The target was a GST N-terminal domain-containing protein from Archaea: MIILYRFLHCSYCDYVQEFMDEHAIIYEVVLVLKDKKPQEVLSTGGTVPVIKDNGKLISDSSKIIAYLRSNHLAKPA

The starting nanobody, numbered sequentially along its chain, was: QVQLQESGGGLVQPGGSLRLSCAASGSIFSRYFVGWYRQVPGKERELVATIFSTVSRVFADSARGRFTISRGNAKNTVYLQMNNLKPEDTAVYYCWSYGTRRGSPDTWGQGTQVTVSS

Modelled complex:
């Protein structure tokens, strides 16, 4: 289960979310307030979007997209 | 276009309960945040709670443990159950939704007054 941490109005967050929707990736969303950032956001540098995938945290929208292409669109061996 | 209509506000004594309802005039969008803000006169709107898909979250610290947000599948409705109400909960409550597509605007209801007073 992928969890997306995002701000409400956030173009980079929308981009990641649209990508997941387009590729039928299943996820849940945690809405982050700028003055109440959870540890998942703080520990990756304090910005959104951040995804959590089986305990692994990935930040930066471009890195997130690359991660998703490698791990959720590729068939297992 | 989606319009949001709140109902269920009113006057209640401290310790009482109210259930606010938010009905969409069209279909409720999947993959939208839906939730509640509240506003006390002279202050900015405060995010109270949101629901996205099956995940809900209460943001107002004073409401934690007392408020629950839920979604009614059969009625395209979102509810805010408010228990053990306190005078500090007095505000206008707005239903709100946000699409997570770039360029999507926020959608707001007209507001419903909640007053907690003896």
């Amino acid at each position: 289960m992928i969890i997306l941490y995002r701000f409400l109005h956030c173009s980079y967050c929308d981009y990641v979310q649209e990508f997941m929707d387009e590729h039928a990736i299943i996820y849940e969303v945690v809405l982050v307030l700028k003055d109440k950032k959870p540890q998942e956001v703080l520990s990756t540098g304090g910005t959104v979007p951040v995804i959590k995938d089986n305990g692994k945290l990935i930040s930066d929208s471009s890195k997130i997209i690359a991660y998703l292409r490698s791990n959720h669109l590729a068939k297992p061996a | 276009q989606v319009q949001l209509q709140e109902s269920g506000g009113g006057l209640v004594q401290p310790g009482g309960s109210l259930r606010l309802s938010c009905a969409a005039s069209g279909s409720i969008f999947s993959r939208y945040f839906v939730g509640w803000y509240r506003q006390v006169p002279g202050k900015e709107r405060e995010l109270v709670a949101t629901i996205f898909s099956t995940v809900s979250r209460v943001f107002a610290d004073s409401a934690r443990g007392r408020f629950t947000i839920s979604r009614g599948n059969a009625k395209n409705t979102v509810y805010l159950q408010m228990n053990n109400l306190k005078p500090e909960d007095t505000a206008v409550y707005y239903c709100w939704s946000y699409g997570t597509r770039r360029g999507s605007p926020d959608t707001w209801g007209q507001g419903t007054q909640v007053t907690v007073s003896s």

All structures and binding effects described here were predicted by computation, not measured in a laboratory.

The first variant carried p.Arg102Ile in the binder's CDR3, where arginine lay against target Ser11 and Asp14 and held Glu18 through a salt bridge and a backbone hydrogen bond. It ranked about level with the parent, which was kept. Isoleucine only grazed those residues, suggesting that the arginine's contacts added little net benefit here.

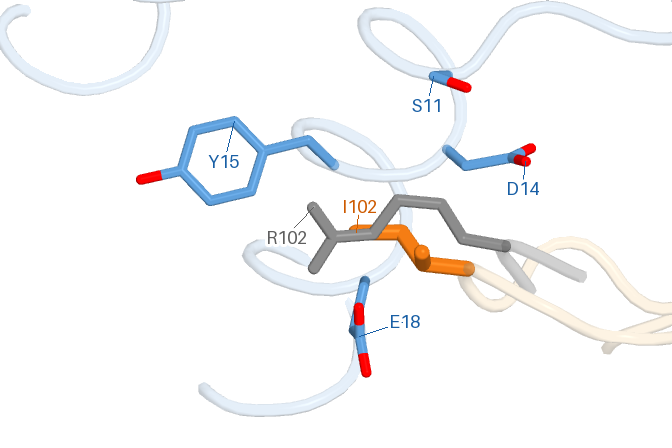
The p.Arg102Ile swap, with the old side chain gray, the new one orange, and target Ser11, Asp14, Tyr15 and Glu18 blue. These views use one predicted model apiece and draw its polar contacts as dashes; some don't hold up in repeat predictions, and the text doesn't count them.

Next, p.Phe52Ile in CDR2 was paired with p.Tyr98Phe in CDR3. Phe52 had rested on target Tyr27 and Val29, and Tyr98 on target Leu8 and His9. The pair was predicted to bind worse. No reliable pose emerged to show which swap was responsible.

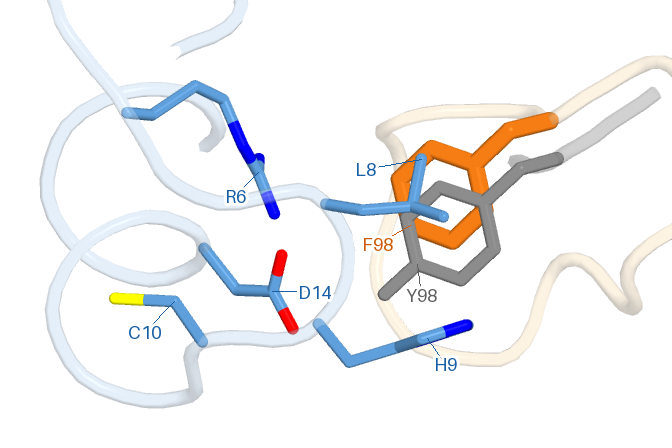
The p.Tyr98Phe swap beside target Leu8, His9 and Asp14.

Another variant combined p.Phe52Trp, at the same contact with target Tyr27 and Val29, with p.Gly99Arg, at a CDR3 position lacking steady contacts. It ranked higher and became the parent. Trp52 met target Gln17 and Val29, binder Thr100 gained packing against target Arg6, and Arg99 found no lasting partner. Either altered packing or a reshaped loop could have helped.

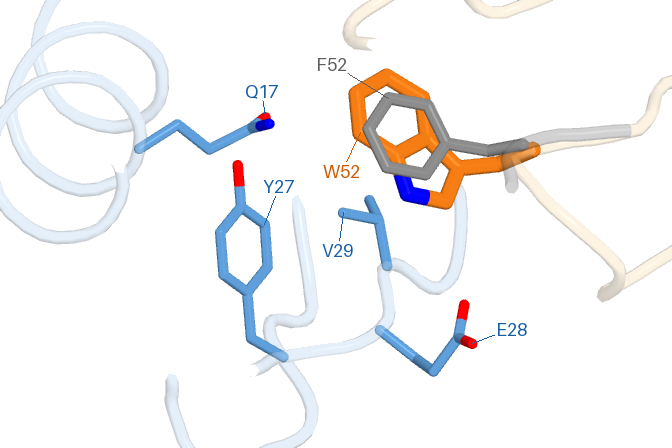
The p.Phe52Trp swap with target Gln17, Tyr27 and Val29.

The swaps p.Arg57Tyr and p.Tyr98Glu followed. In CDR2, Arg57 had touched target Val30 and hydrogen-bonded to the Leu31 backbone, while Tyr98 lay on target Leu8 and His9. The calculation disfavored this variant and could not place it confidently. A lost hydrogen bond or an acid beside leucine might have been costly.

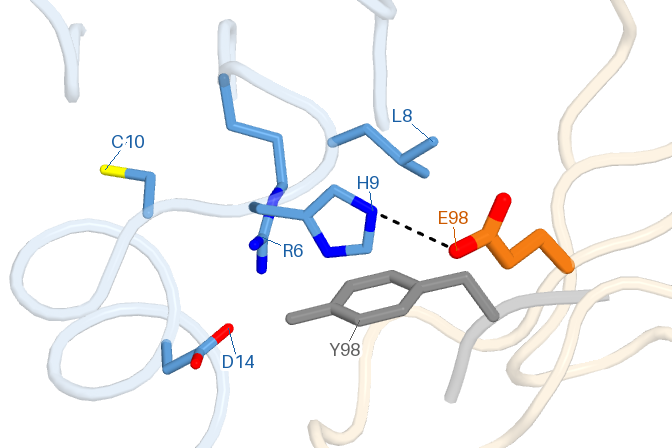
The p.Tyr98Glu swap near target Leu8, His9 and Asp14.

In CDR1, p.Phe33Lys replaced a ring nestled among target Arg6, Leu8, Val29 and Leu31; alongside it, p.Arg101Leu replaced a CDR3 residue that skimmed target Asp14 and Glu18. This variant ranked far lower, without a dependable pose. A positive charge in a largely hydrophobic patch beside an arginine was a plausible cause, though neither swap was tested alone.

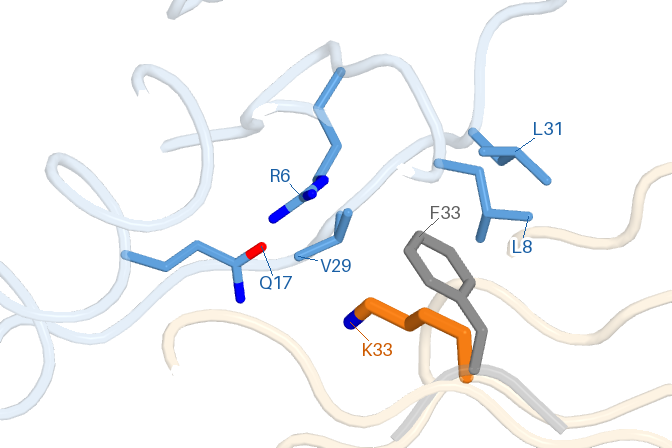
The p.Phe33Lys swap, overlaid on the parent's pose, among target Arg6, Leu8, Val29 and Leu31.

The single swap p.Thr100Arg changed a CDR3 threonine that touched target Arg6 and hydrogen-bonded to Gln17. Predicted binding was worse, and the pose was uncertain. In this parent, the longer, charged side chain may have lacked a comfortable position near target Arg6.

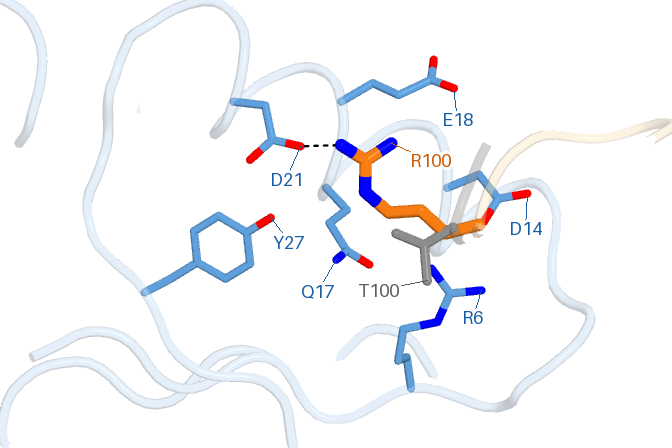
The p.Thr100Arg swap with target Arg6, Gln17 and Asp21.

Two aromatics changed together in p.Phe33Trp and p.Tyr98Phe. Both old rings had touched target Leu8, with Phe33 also reaching Arg6, Val29 and Leu31, and Tyr98 reaching His9. The variant ranked lower and gave no trustworthy pose. Extra bulk at 33 or the missing hydroxyl at 98 could have been responsible.

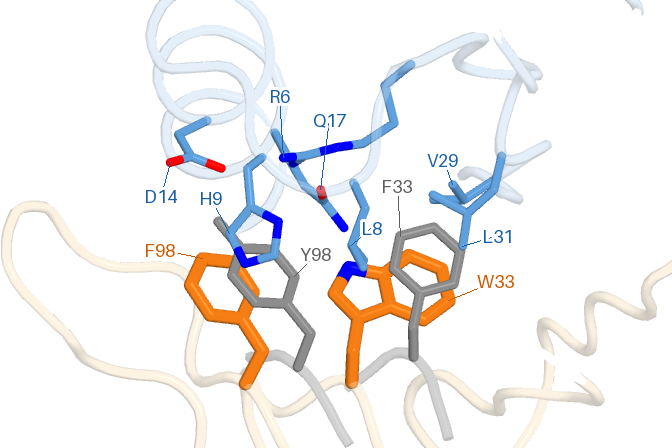
The p.Phe33Trp and p.Tyr98Phe swaps around target Arg6, Leu8, His9 and Val29.

The same two rings flanking target Leu8 were then replaced through p.Phe33Tyr and p.Tyr98Thr. This combination was strongly disfavored by the calculation. Its contacts remained unresolved, but adding a hydroxyl to one packing site while removing the other ring may have spoiled the fit.

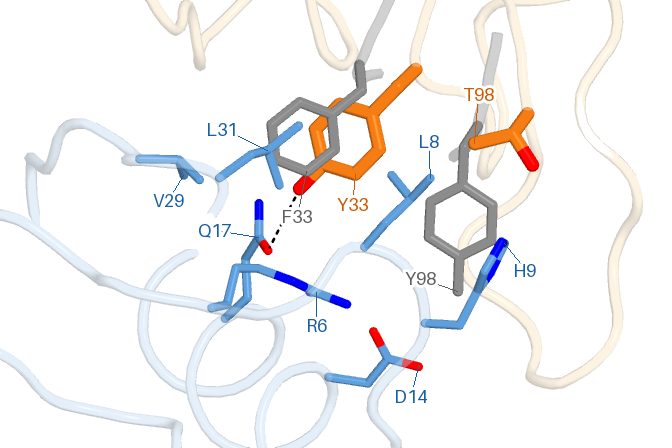
The p.Phe33Tyr and p.Tyr98Thr swaps around target Arg6, Leu8, His9 and Val29.

On its own, p.Tyr98Asp exchanged the ring on target Leu8 and His9 for a short acid. The variant was predicted to bind far worse and had no convincing pose. Lost packing, perhaps compounded by repulsion from target Asp14, was the likely reason.

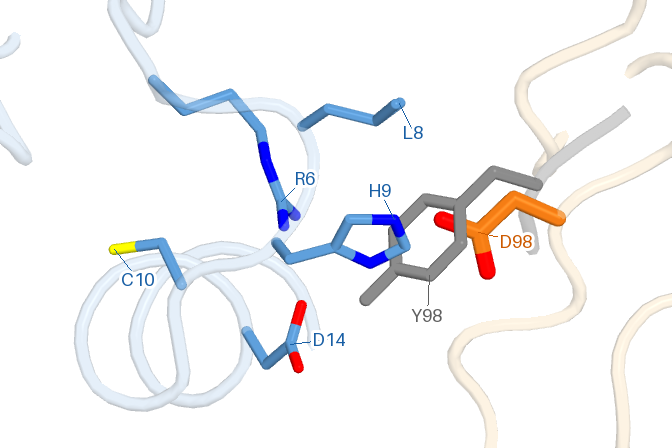
The p.Tyr98Asp swap beside target Leu8, His9 and Asp14.

In CDR2, p.Thr54Tyr came with p.Val58Tyr. Thr54 had only brushed target Glu28, and Val58 had no steady contact. The calculation favored the pair, making it the parent. Tyr54 made no lasting contact, but Tyr58 covered target Leu31 and Leu33 in place of binder Phe59. Binder Ser56 gained a hydrogen bond to the target's Val29 backbone as Arg57 lost its bond to Leu31, so the benefit may have come from a wider rearrangement.

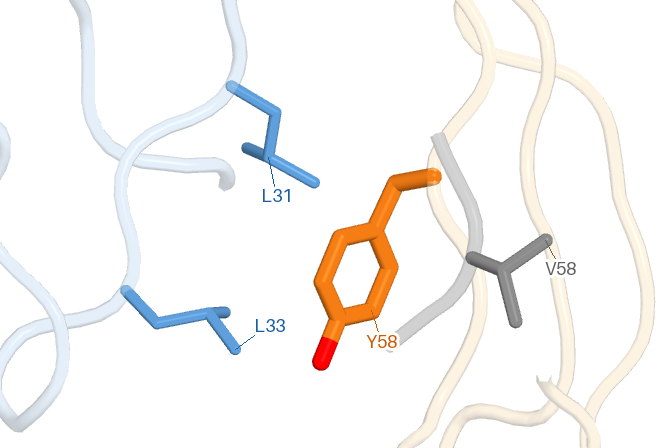
The p.Val58Tyr swap with target Leu31 and Leu33.

On this parent, p.Thr100Arg again replaced the threonine touching target Arg6 and Gln17. It ranked higher and was carried forward. Arg100 kept both contacts and the hydrogen bond to Gln17, despite the like charge of Arg6. Binder Trp52 reached target Leu31 and took over the Val29 backbone bond from Ser56. The intervening CDR2 swaps had apparently changed how arginine fitted: one swap could have opposite effects in different parents.

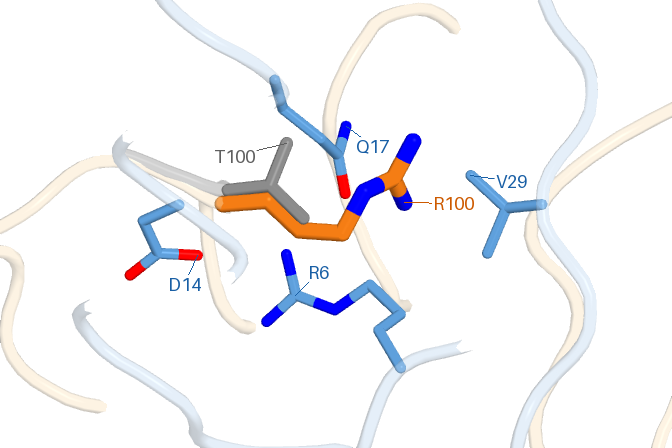
The p.Thr100Arg swap with target Arg6, Asp14, Gln17 and Val29.

Then p.Tyr98Ser altered a tyrosine that now lay against target His9 and hydrogen-bonded to Asp14. The variant ranked far lower. Ser98 made no steady contact, the pose shifted, and binder Phe33 lost target Arg6. A hydroxyl without the ring's reach and surface seemed insufficient.

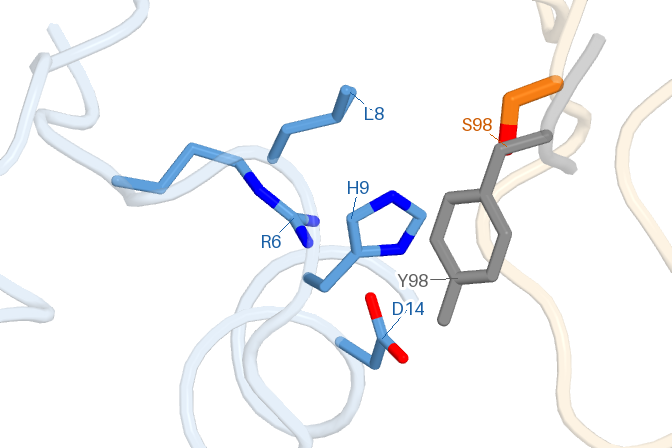
The p.Tyr98Ser swap near target Leu8, His9 and Asp14.

Within CDR3, p.Trp96Met accompanied p.Arg102Phe. Trp96 had leaned on target Leu8, while Arg102 touched target Ser11 and Tyr15 and formed a salt bridge with Glu18. Much worse binding was predicted, with no reliable pose. The earlier tolerance of isoleucine at 102 cast suspicion on losing tryptophan, although both the parent and the replacement differed.

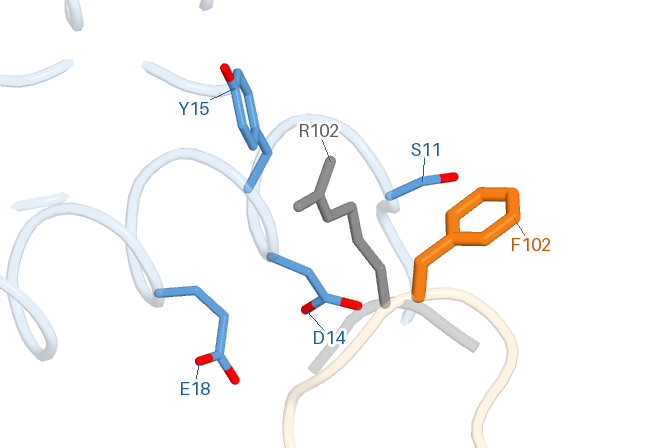
The p.Arg102Phe swap with target Ser11, Tyr15 and Glu18.

The next variant joined p.Trp52Phe to p.Tyr98Phe. Trp52 had contacted target Val29 and Leu31, and Tyr98 target His9 and Asp14. The calculation strongly disfavored it. In a shifted pose, Phe52 still packed against the target but traded the Val29 hydrogen bond for one to Gln17. Phe98 kept His9 but lost the hydrogen bond to Asp14, hinting that the tyrosine's hydroxyl mattered without proving it.

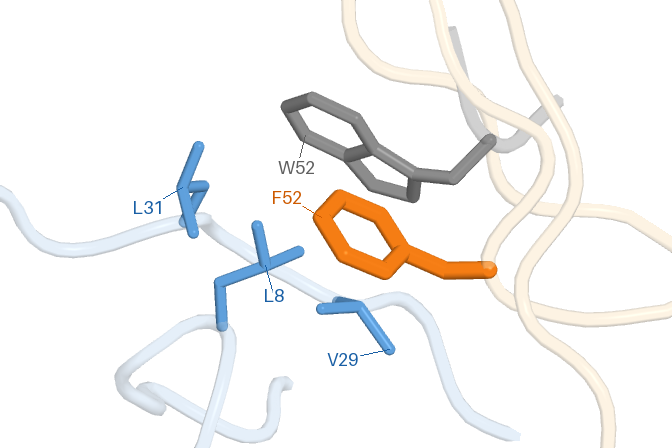
The p.Trp52Phe swap beside target Leu8, Val29 and Leu31.

Alone, p.Trp52Leu removed the ring that touched target Val29 and Leu31. This variant was predicted to bind better and became the parent. Leu52 retained Val29 packing, and its backbone hydrogen-bonded to target Gln17. In CDR1, Arg31 exchanged its salt bridge with target Asp21 for bridges to Glu18 and Glu22. A smaller hydrophobic residue may have let the binder settle against that acidic helix.

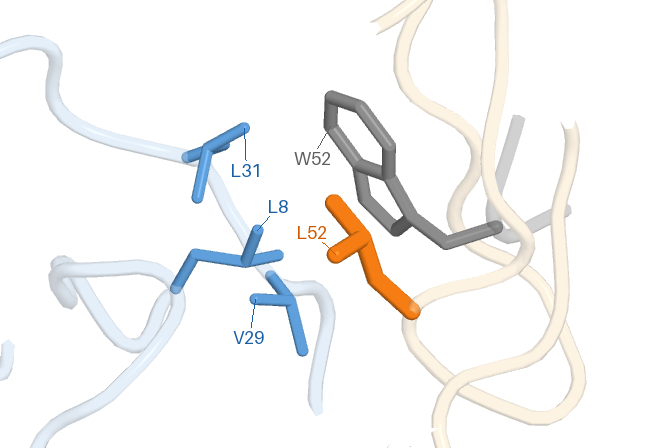
The p.Trp52Leu swap beside target Leu8, Val29 and Leu31.

The CDR2 swaps p.Ser53Asn and p.Val55Arg changed a serine resting on target Tyr27 and a valine grazing Tyr27 and Glu28. Together they ranked higher and were retained. Asn53 and neighboring Tyr54 both hydrogen-bonded to the target's Tyr27 backbone, while Arg55 formed a salt bridge with target Glu28. Better polar pairing probably helped, though neither swap could be credited separately.

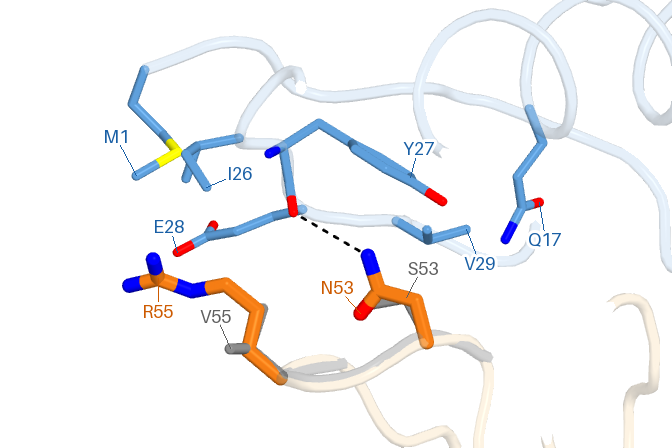
The p.Ser53Asn and p.Val55Arg swaps along target Tyr27, Glu28 and Val29.

With p.Tyr58Met, a flexible chain replaced the ring on target Leu31. The variant ranked lower. Met58 still touched Leu31, but binder framework residue Leu47 lost contact with target Leu8. The rigid ring may have supported the surrounding packing better.

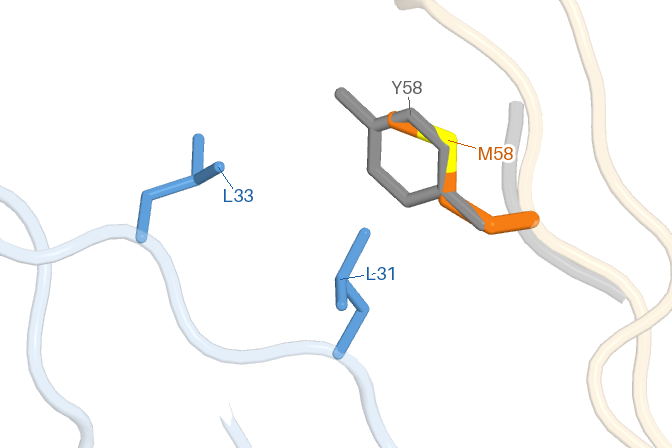
The p.Tyr58Met swap with target Leu31 and Leu33.

The pair p.Tyr54Phe and p.Ser56Lys altered CDR2 residues that hydrogen-bonded to the target backbone at Tyr27 and Val29, respectively. It was predicted to bind far worse. Phe54 had no steady contact, Lys56 only skimmed target Glu28 and Val29, and binder Arg31 lost its salt bridges. Removing both hydroxyls probably loosened the loop's hold.

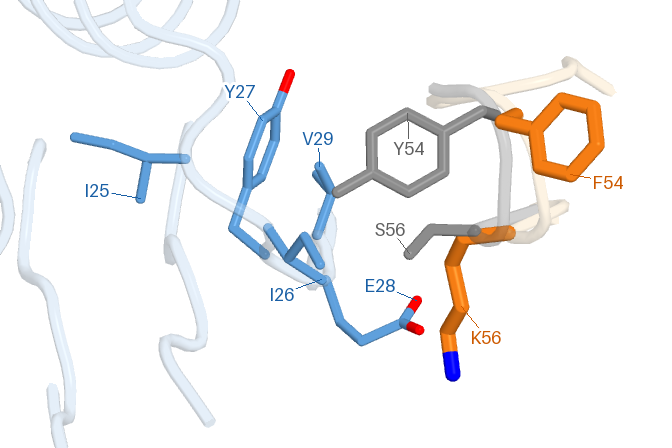
The p.Tyr54Phe and p.Ser56Lys swaps along target Tyr27, Glu28 and Val29.

The best design carried p.Phe52Leu, p.Ser53Asn, p.Thr54Tyr, p.Val55Arg, p.Val58Tyr, p.Gly99Arg and p.Thr100Arg. It ranked far higher than the start and had a confidently predicted interface.

Its sequence was: QVQLQESGGGLVQPGGSLRLSCAASGSIFSRYFVGWYRQVPGKERELVATILNYRSRYFADSARGRFTISRGNAKNTVYLQMNNLKPEDTAVYYCWSYRRRRGSPDTWGQGTQVTVSS

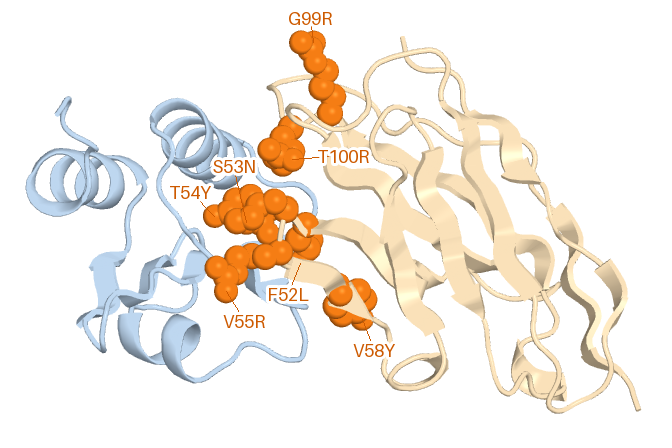
The final complex, with the target pale blue, the binder pale orange and the changed side chains as orange spheres.

Overall, the predictions favored hydrophobic cover for target Leu8, Val29 and Leu31, supplied by binder Phe33, Leu47, Leu52, Tyr58 and Trp96. They favored polar side chains at 53, 54 and 56 that could hydrogen-bond to the target backbone, and tyrosine at 98 against target His9 and Asp14. Binder arginines at 31, 55 and 100 met target acids, although the benefit at 100 depended on the parent. Changes to avoid were small or acidic residues at 98 and methionine at 58. Replacing Phe33 or Trp96, or removing the hydroxyls at 54, 56 or 98, was also disfavored, though that evidence came from paired swaps.